# Fitting a minibinder to a helical patch on TetR

This site on the bacterial regulatory protein TetR poses two chemical problems at once. Its middle is rich in glycine, alanine and proline and gives a binder little to grip, while charged side chains and an arginine-rich N-terminal tail need polar partners around it.

The target sequence is: MGRRRQFDVDEALDAALRTFWEHGFEASSMHTLCEAMQLQPGSVYAAFGPKRDLFTAALRRYTETVSADAVRRITAPASGVQGLRDYFDHLIDAMVDGDRRWGCLITNSLVEFAARDPELSGMVGLHLANLRAAFEAALTRAAAAGELRPGAGAASADLLVAVVQGMNVLAKSRPGRERLRAVADSALAGLVAEPATASSAT

The starting minibinder, 83 residues long, is: GLTESEREDLLLYELFRAAGRRAGMTDSEIDRHFDRILDRFRRRHPEHGGFLDRDEDDYRRFRRDFFRELREDPLLREELRRR

Structure prediction before any mutation:
């Protein structure tokens, strides 16, 4: 019974995602969304449902793509410190030259909706928990490898999550690469151990 | 390009938005009003099922039936009478 779709669902959803990311839920009219998606209103409602359901689908798409990529970058290197550096390098590039200039869609949605919507609150909570877990894993590997300062460890994941949220807010003001780099470098300098120069002599 | 039915649906959608603006509604209020109609339609027509993964025949039938329902909205009916 199935036939080819007239449009690519993922491509259309990505267009809606970018519109919501830039403008927010309330300011993104369905007229604007349909134009960005290059679809007739009937097509959008048939495929995605009401505007609220389209927004939820966009948040899920963001989690499956942008957020999942962040987790991969943090966890892929064998060195925990390198995972942290790779993540922040990518984040800064995206904030300066890419879509992260609009911050984080999940965090923006929390701010716009506060705690009024339990499903959205749950999605935000899960996103933050996944990011925290990725940082925790990288910090655990770094501690085991002797790469962290005394007092730094898996619990420092909460600090890094908070730093990322601050950077998401700063990115919206277009602060430039140097300022974003300075924030990330400062956070990591507080956690990463100095190379031991005297210990290699023994 | 748009088919004839797609052009008709687009026109009806634009008239729906125009009717909302004439009634003093913001874009957000118009969107919420449209969503209420869609939710009511979904309750009345469970045979259309879910939204994603719909094949083209189901999609065309959904669009046809939904825009038929949209014509019954009092604001849109008033706007159609003006034209």
């Amino acid at each position: 019974m199935g036939r080819r779709r007239q449009f690519d669902v993922d491509e259309a959803l990505d267009a809606a995602l970018r519109t919501f990311w830039e403008h927010g839920f309330e300011a993104s009219s369905m007229h604007t969304l349909c134009e960005a998606m290059q679809l007739q209103p009937g097509s959008v409602y048939a495929a995605f449902g009401p505007k609220r359901d389209l927004f939820t689908a966009a948040l899920r798409r963001y989690t499956e793509t942008v957020s999942a990529d962040a987790v991969r970058r943090i966890t892929a290197p064998a060195s925990g410190v390198q995972g942290l550096r790779d993540y922040f390098d990518h984040l800064i590039d995206a904030m300066v030259d890419g879509d992260r200039r609009w911050g984080c869609l999940i965090t923006n949605s929390l701010v716009e909706f506060a705690a009024r919507d339990p499903e959205l609150s749950g999605m935000v909570g899960l996103h933050l928990a996944n990011l925290r877990a990725a940082f925790e894993a990288a910090l655990t590997r770094a501690a085991a490898a002797g790469e962290l300062r005394p007092g730094a460890g898996a619990a420092s994941a909460d600090l890094l999550v908070a730093v990322v949220q601050g950077m998401n807010v700063l990115a919206k003001s277009r602060p430039g690469r140097e300022r974003l780099r300075a924030v990330a470098d400062s956070a990591l300098a507080g956690l990463v151990a100095e190379p031991a120069t005297a210990s290699s002599a023994t | 390009g748009l088919t004839e039915s797609e052009r008709e649906d687009l026109l009806l959608y634009e008239l729906f938005r125009a009717a909302g603006r004439r009634a003093g509604m913001t874009d957000s209020e118009i969107d919420r009003h449209f969503d209420r109609i869609l939710d009511r339609f979904r309750r009345r027509h469970p045979e259309h099922g879910g939204f994603l993964d719909r094949d083209e025949d189901d999609y065309r039938r959904f669009r046809r039936d939904f825009f038929r329902e949209l014509r019954e909205d009092p604001l849109l009916r008033e706007e159609l009478r003006r034209r």

Nothing here is measured: both the structures and the effects on binding are computed. Each mutant is made from the running best and compared with it.

## The polar edges of helices 1 and 2

What E6Y produces is weaker predicted binding. Binder Glu6, on helix 1, only grazes target Gln6 and Gln40, and with tyrosine there the complex cannot be modelled reliably. The negative charge may be useful near the basic tail, but these faint contacts do not explain the loss.

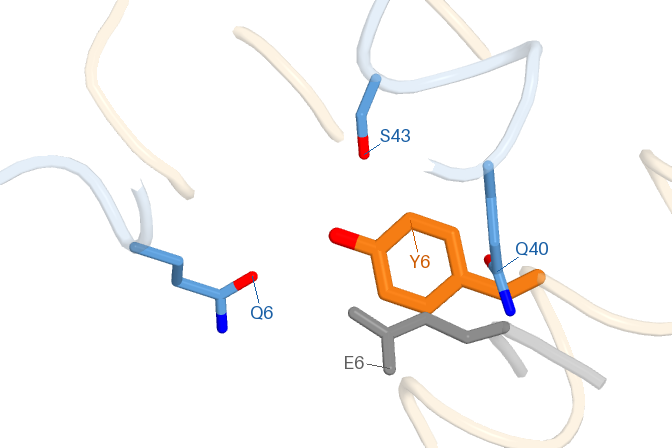
E6Y beside target Gln6, Gln40 and Ser43, with the old side chain in gray, the new one in orange and target residues in blue. In every panel, a dashed line is a polar contact in that particular model; the text follows the consensus of the predictions, so the two can differ.

The deal with S28K is that it is predicted to bind far worse. Binder Ser28, on helix 2, hydrogen-bonds to target Glu26. Lysine might seem a natural partner for a glutamate, yet the mutant finds no convincing placement on the target.

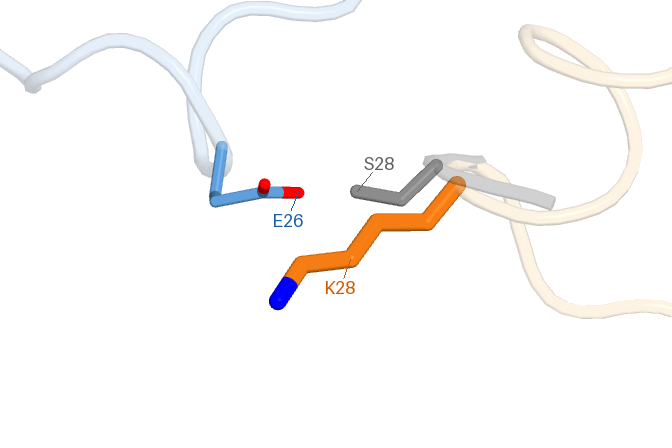
S28K beside target Glu26.

Here's what S28Y does to this binder: it lowers predicted affinity, though less severely. Tyrosine keeps a hydroxyl but carries it much farther from the backbone, and the docking is again uncertain. Both mutants suggest that the approach to target Glu26 suits a short side chain. The starting design remains the running best.

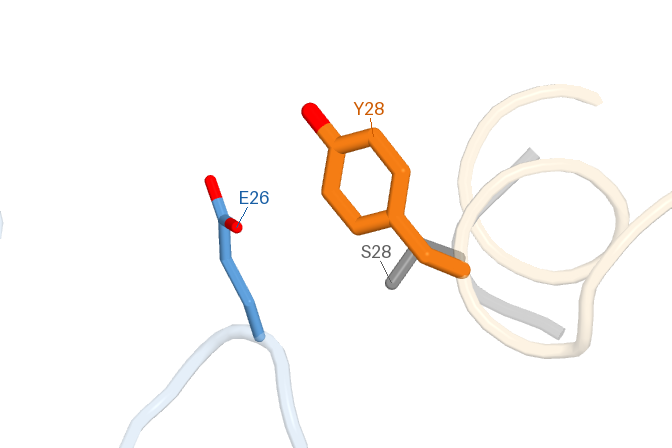
S28Y beside target Glu26.

## Helix 3 against the small residues

R63Q produces tighter predicted binding. Binder Arg63 lies against target Gly42, whereas glutamine only brushes Gly42 and Ser43, and binder Leu52 loses its packing with target Phe48. The contacts do not account for the gain. Possibly it helps to remove a long, positive side chain from a spot with no acidic partner on the target. R63Q is carried forward.

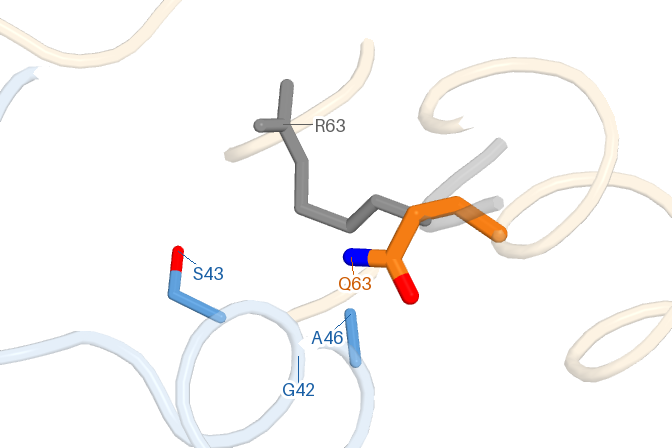
R63Q with target Gly42, Ser43 and Ala46.

With Y59N, the story is that predicted binding stays about the same. Binder Tyr59 hydrogen-bonds to target Ser43 and rests on Ser43 and Ala46; asparagine keeps only the Ala46 contact. The binder's loop may compensate, since Phe51 now meets target Pro50, and Leu52 gains a backbone hydrogen bond with target Ala47 and packing with Phe48. The running best keeps its tyrosine.

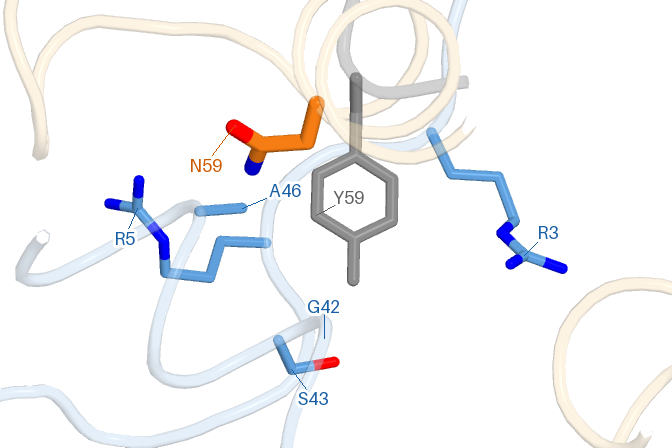
Y59N with target Arg3, Arg5, Gly42, Ser43 and Ala46.

## Helix 2 and the loop beyond it

Here's what D27Y does: it sharply lowers computed affinity. Binder Asp27 sits against target Ser29, and the tyrosine mutant has no dependable bound structure. As at neighbouring position 28, I suspect this end of helix 2 has little room for bulk, though the lost charge could matter too.

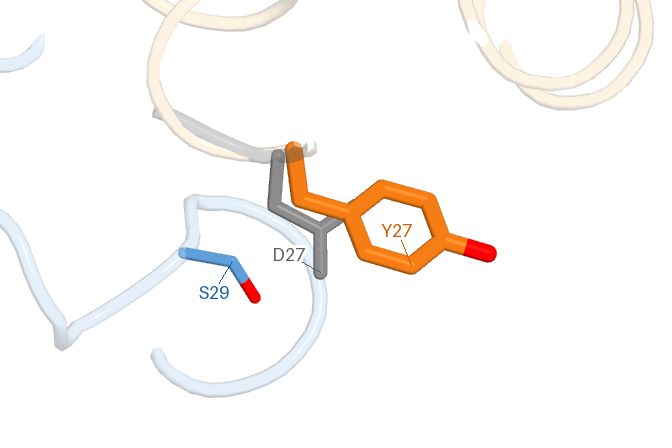
D27Y, laid onto the earlier design's pose, beside target Ser29.

What F51G yields is stronger modelled binding. In the running best, the binder's loop residue Phe51 leans on target Ala47, while glycine hardly reaches Ala46 and Ala47. The gains appear farther along the binder: Arg54 hydrogen-bonds to the backbone of target Ala46, and Glu56 forms a salt bridge with target Arg4. Glycine's small size and backbone freedom plausibly let the loop settle better. The running best is now R63Q+F51G.

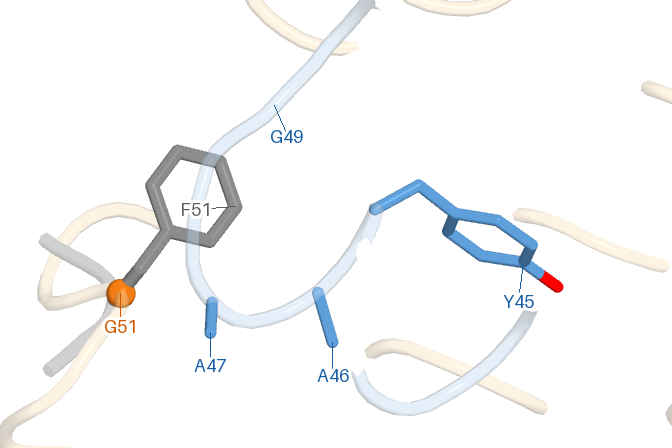
F51G with target Tyr45, Ala46, Ala47 and Gly49.

As for the L38Y mutant, it is predicted to bind worse. Leucine and tyrosine at this helix 2 position both contact target Tyr45, Gly49 and Pro50, but the surroundings shift. Binder Asp31 and Asp35 stop packing against target Lys51, and Asp35 trades a hydrogen bond to the backbone of target Arg52 for one to Tyr45. New hydrogen bonds from binder Tyr13 and Leu52, to target His31 and Arg5 respectively, apparently do not repay the disturbance. Leu38 stays.

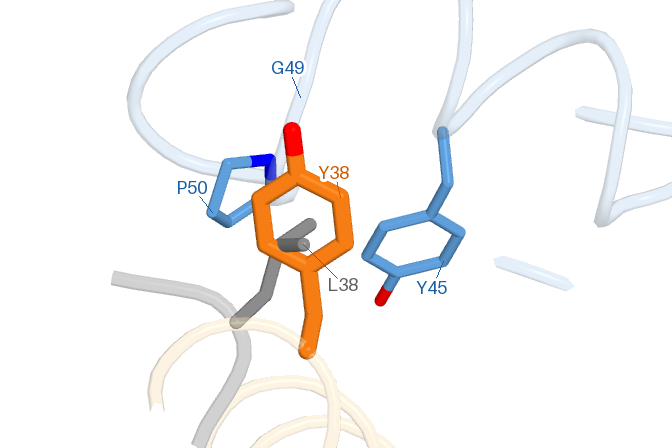
L38Y against target Tyr45, Gly49 and Pro50.

## Along the target's basic tail

R54S lowers predicted affinity by a large margin. Binder Arg54 pairs backbone to backbone with target Arg4 and hydrogen-bonds to the backbone of Ala46, linking the tail to the helical patch. Serine holds no lasting contact. Binder Glu56 and Tyr59 also let go of target Arg4, and binder Phe62 leaves target Tyr45. Despite new contacts from binder Gly51 and Gln63, the region seems to lose an anchor.

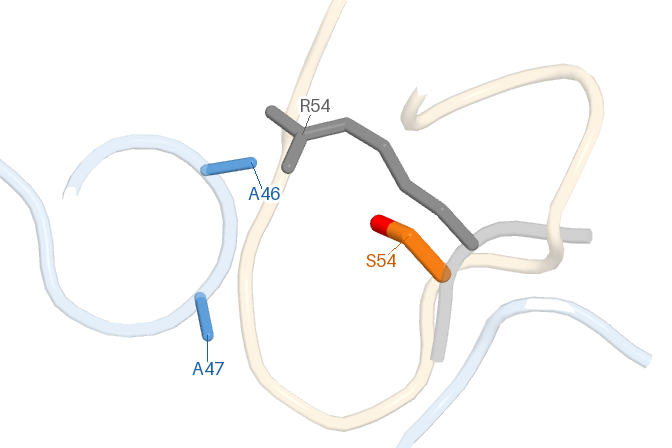
R54S with target Ala46 and Ala47.

What E56D produces is weaker computed binding. Binder Glu56, at the start of helix 3, packs and forms a salt bridge with target Arg4. Aspartate, one methylene shorter, does both with Arg3 instead. Binder Tyr59 also loses target Arg4, while gaining a hydrogen bond to the backbone of Ser43. Since the charge is unchanged, reach and choice of partner probably make the difference. The running best is still R63Q+F51G.

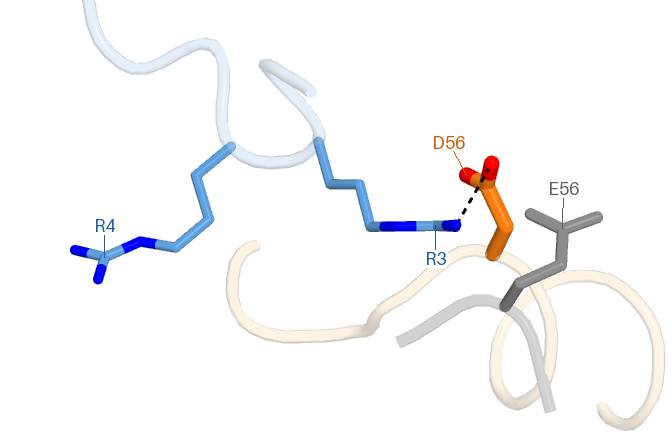
E56D with target Arg3 and Arg4.

## Around the target's prolines and alanines

Here's the deal with Y13N: it is expected to bind far worse. Binder Tyr13, on helix 1, lies against target Pro41, and with asparagine there no trustworthy complex emerges. Aromatic rings pair well with proline, and a small amide probably cannot replace that surface.

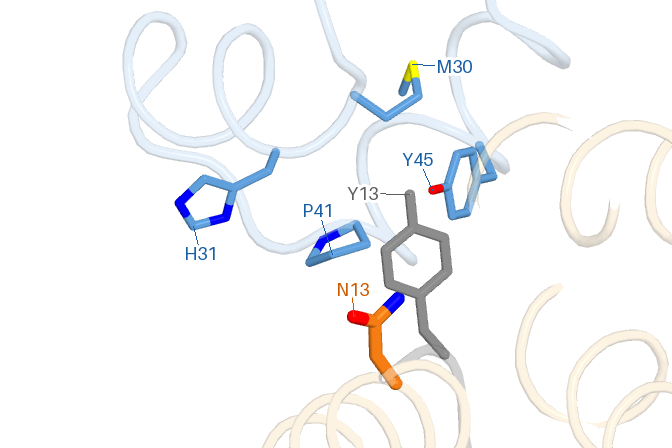
Y13N with target Met30, His31, Pro41 and Tyr45.

What R54M does to this binder is raise its predicted affinity. Methionine preserves the backbone pairing with target Arg4 and packs against target Ala46, where arginine made a hydrogen bond. Binder Gly51 gains a backbone hydrogen bond with that alanine, while binder Leu52 loses contact with target Ala47. The Gly51 bond also appears with R54S, so it is not sufficient alone. Taken together, the two mutants suggest that position 54 needs a long aliphatic reach more than a charge. The running best becomes R63Q+F51G+R54M.

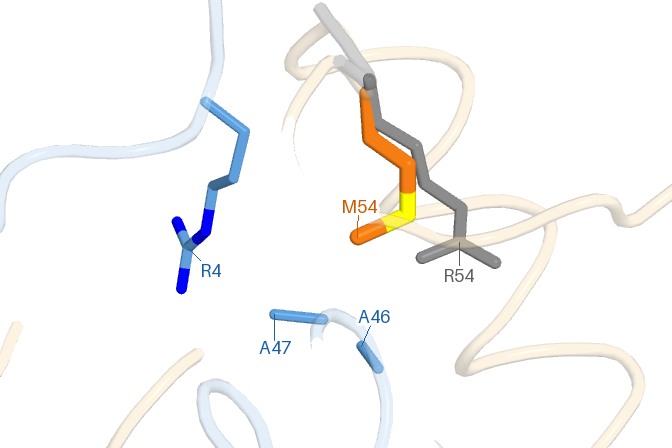
R54M with target Arg4, Ala46 and Ala47.

On this background, L38Y produces essentially unaltered predicted binding. Tyrosine again covers the same target Tyr45, Gly49 and Pro50 as leucine. Binder Asp35 gains a hydrogen bond to target Tyr45 as binder Gln63 loses one, and binder Leu52 and Tyr59 pick up contacts. Against that, Asp35 stops packing with target Lys51, and binder Arg42 loses its salt bridge to target Asp53. The exchanges seem to cancel, and leucine is retained.

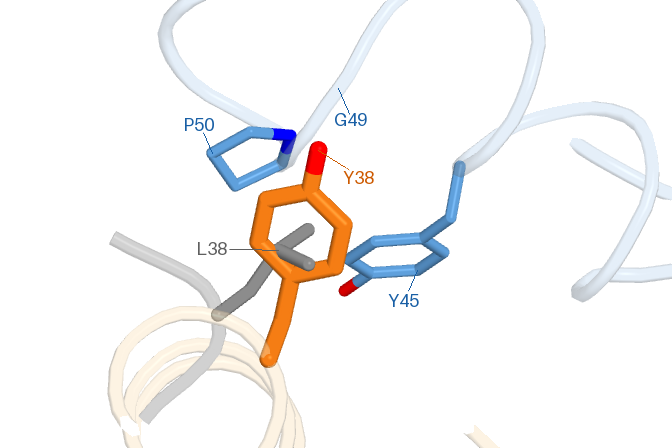
L38Y with target Tyr45, Gly49 and Pro50.

The story with Y59N this time is that it is predicted to bind far worse. Binder Tyr59 now spans target Arg4, Gly42 and Ala46, whereas asparagine just skims Ala46. Binder Met54 and Glu56 lose their bonds to target Arg4, and binder Phe62 comes off target Tyr45. The ring, dispensable earlier, appears to have become a support for the contacts around Arg4, and it stays.

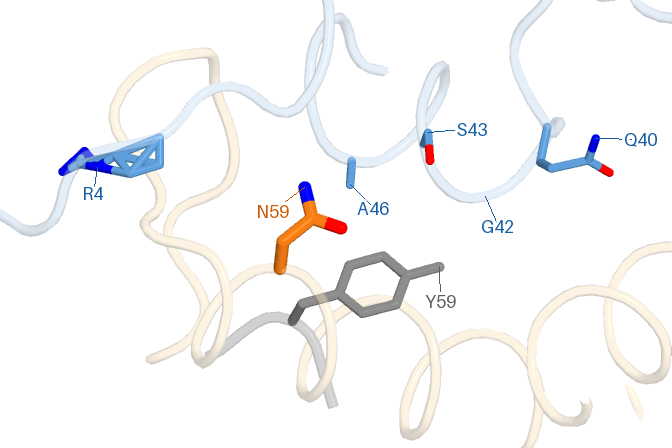
Y59N with target Arg4, Gln40, Gly42, Ser43 and Ala46.

Here's what D9V does: it greatly lowers modelled affinity. Binder Asp9, on helix 1, has no persistent target contact, and valine only just reaches target Gly42. Elsewhere, binder Glu14 loses its hydrogen bond to target His31 and binder Gln63 leaves target Tyr45 for Gly42, although binder Tyr13 and Tyr59 gain contacts. Local contacts do not explain so large an effect; a shifted helix or the lost negative charge might.

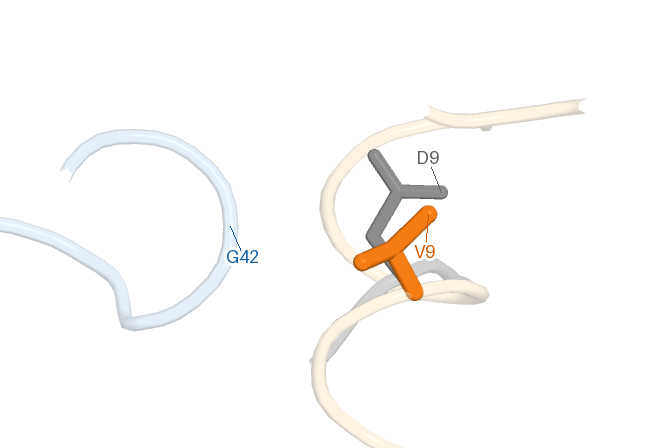
D9V near target Gly42.

## What the surface asks of a binder

The best design overall is R63Q+F51G+R54M, which is predicted to bind far better than the start and has a confidently modelled interface.

Its sequence is: GLTESEREDLLLYELFRAAGRRAGMTDSEIDRHFDRILDRFRRRHPEHGGGLDMDEDDYRRFQRDFFRELREDPLLREELRRR

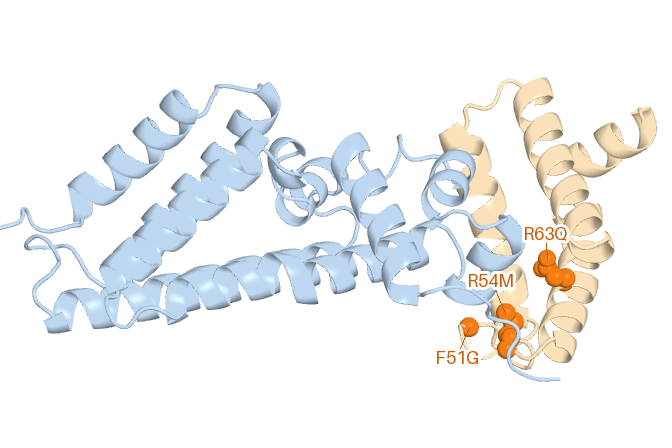
The whole final complex, with the target in pale blue, the binder in pale orange and the side chains that differ from the start as orange spheres.

The predictions favor aromatic and aliphatic side chains over the middle of the site. Binder Leu10 and Tyr13 cover target Pro41, while binder Phe34, Leu38, Phe62 and Phe66 gather around target Tyr45. Of these, only Tyr13 and Leu38 are probed by mutation. Glutamine is preferred to arginine at binder position 63, where it ends up hydrogen-bonding to target Tyr45.

Toward the tail, they favor glycine at binder position 51, methionine at 54, the full reach of glutamate at 56 and a tyrosine ring at 59, with the last three converging on target Arg4. On helix 2, they favor keeping the short, polar Asp27 and Ser28 opposite target Ser29 and Glu26, with binder Asp31 and Asp35 seated against target Lys51.

The changes to avoid, by these predictions, are bulk at binder positions 27 and 28, shorter polar side chains at 13, 54 and 59, and hydrophobic replacements for the acids at 6 and 9. Enlarging Leu38 to tyrosine brings no benefit. A mutation tolerated on one background also needs checking again once the neighbouring loop has changed.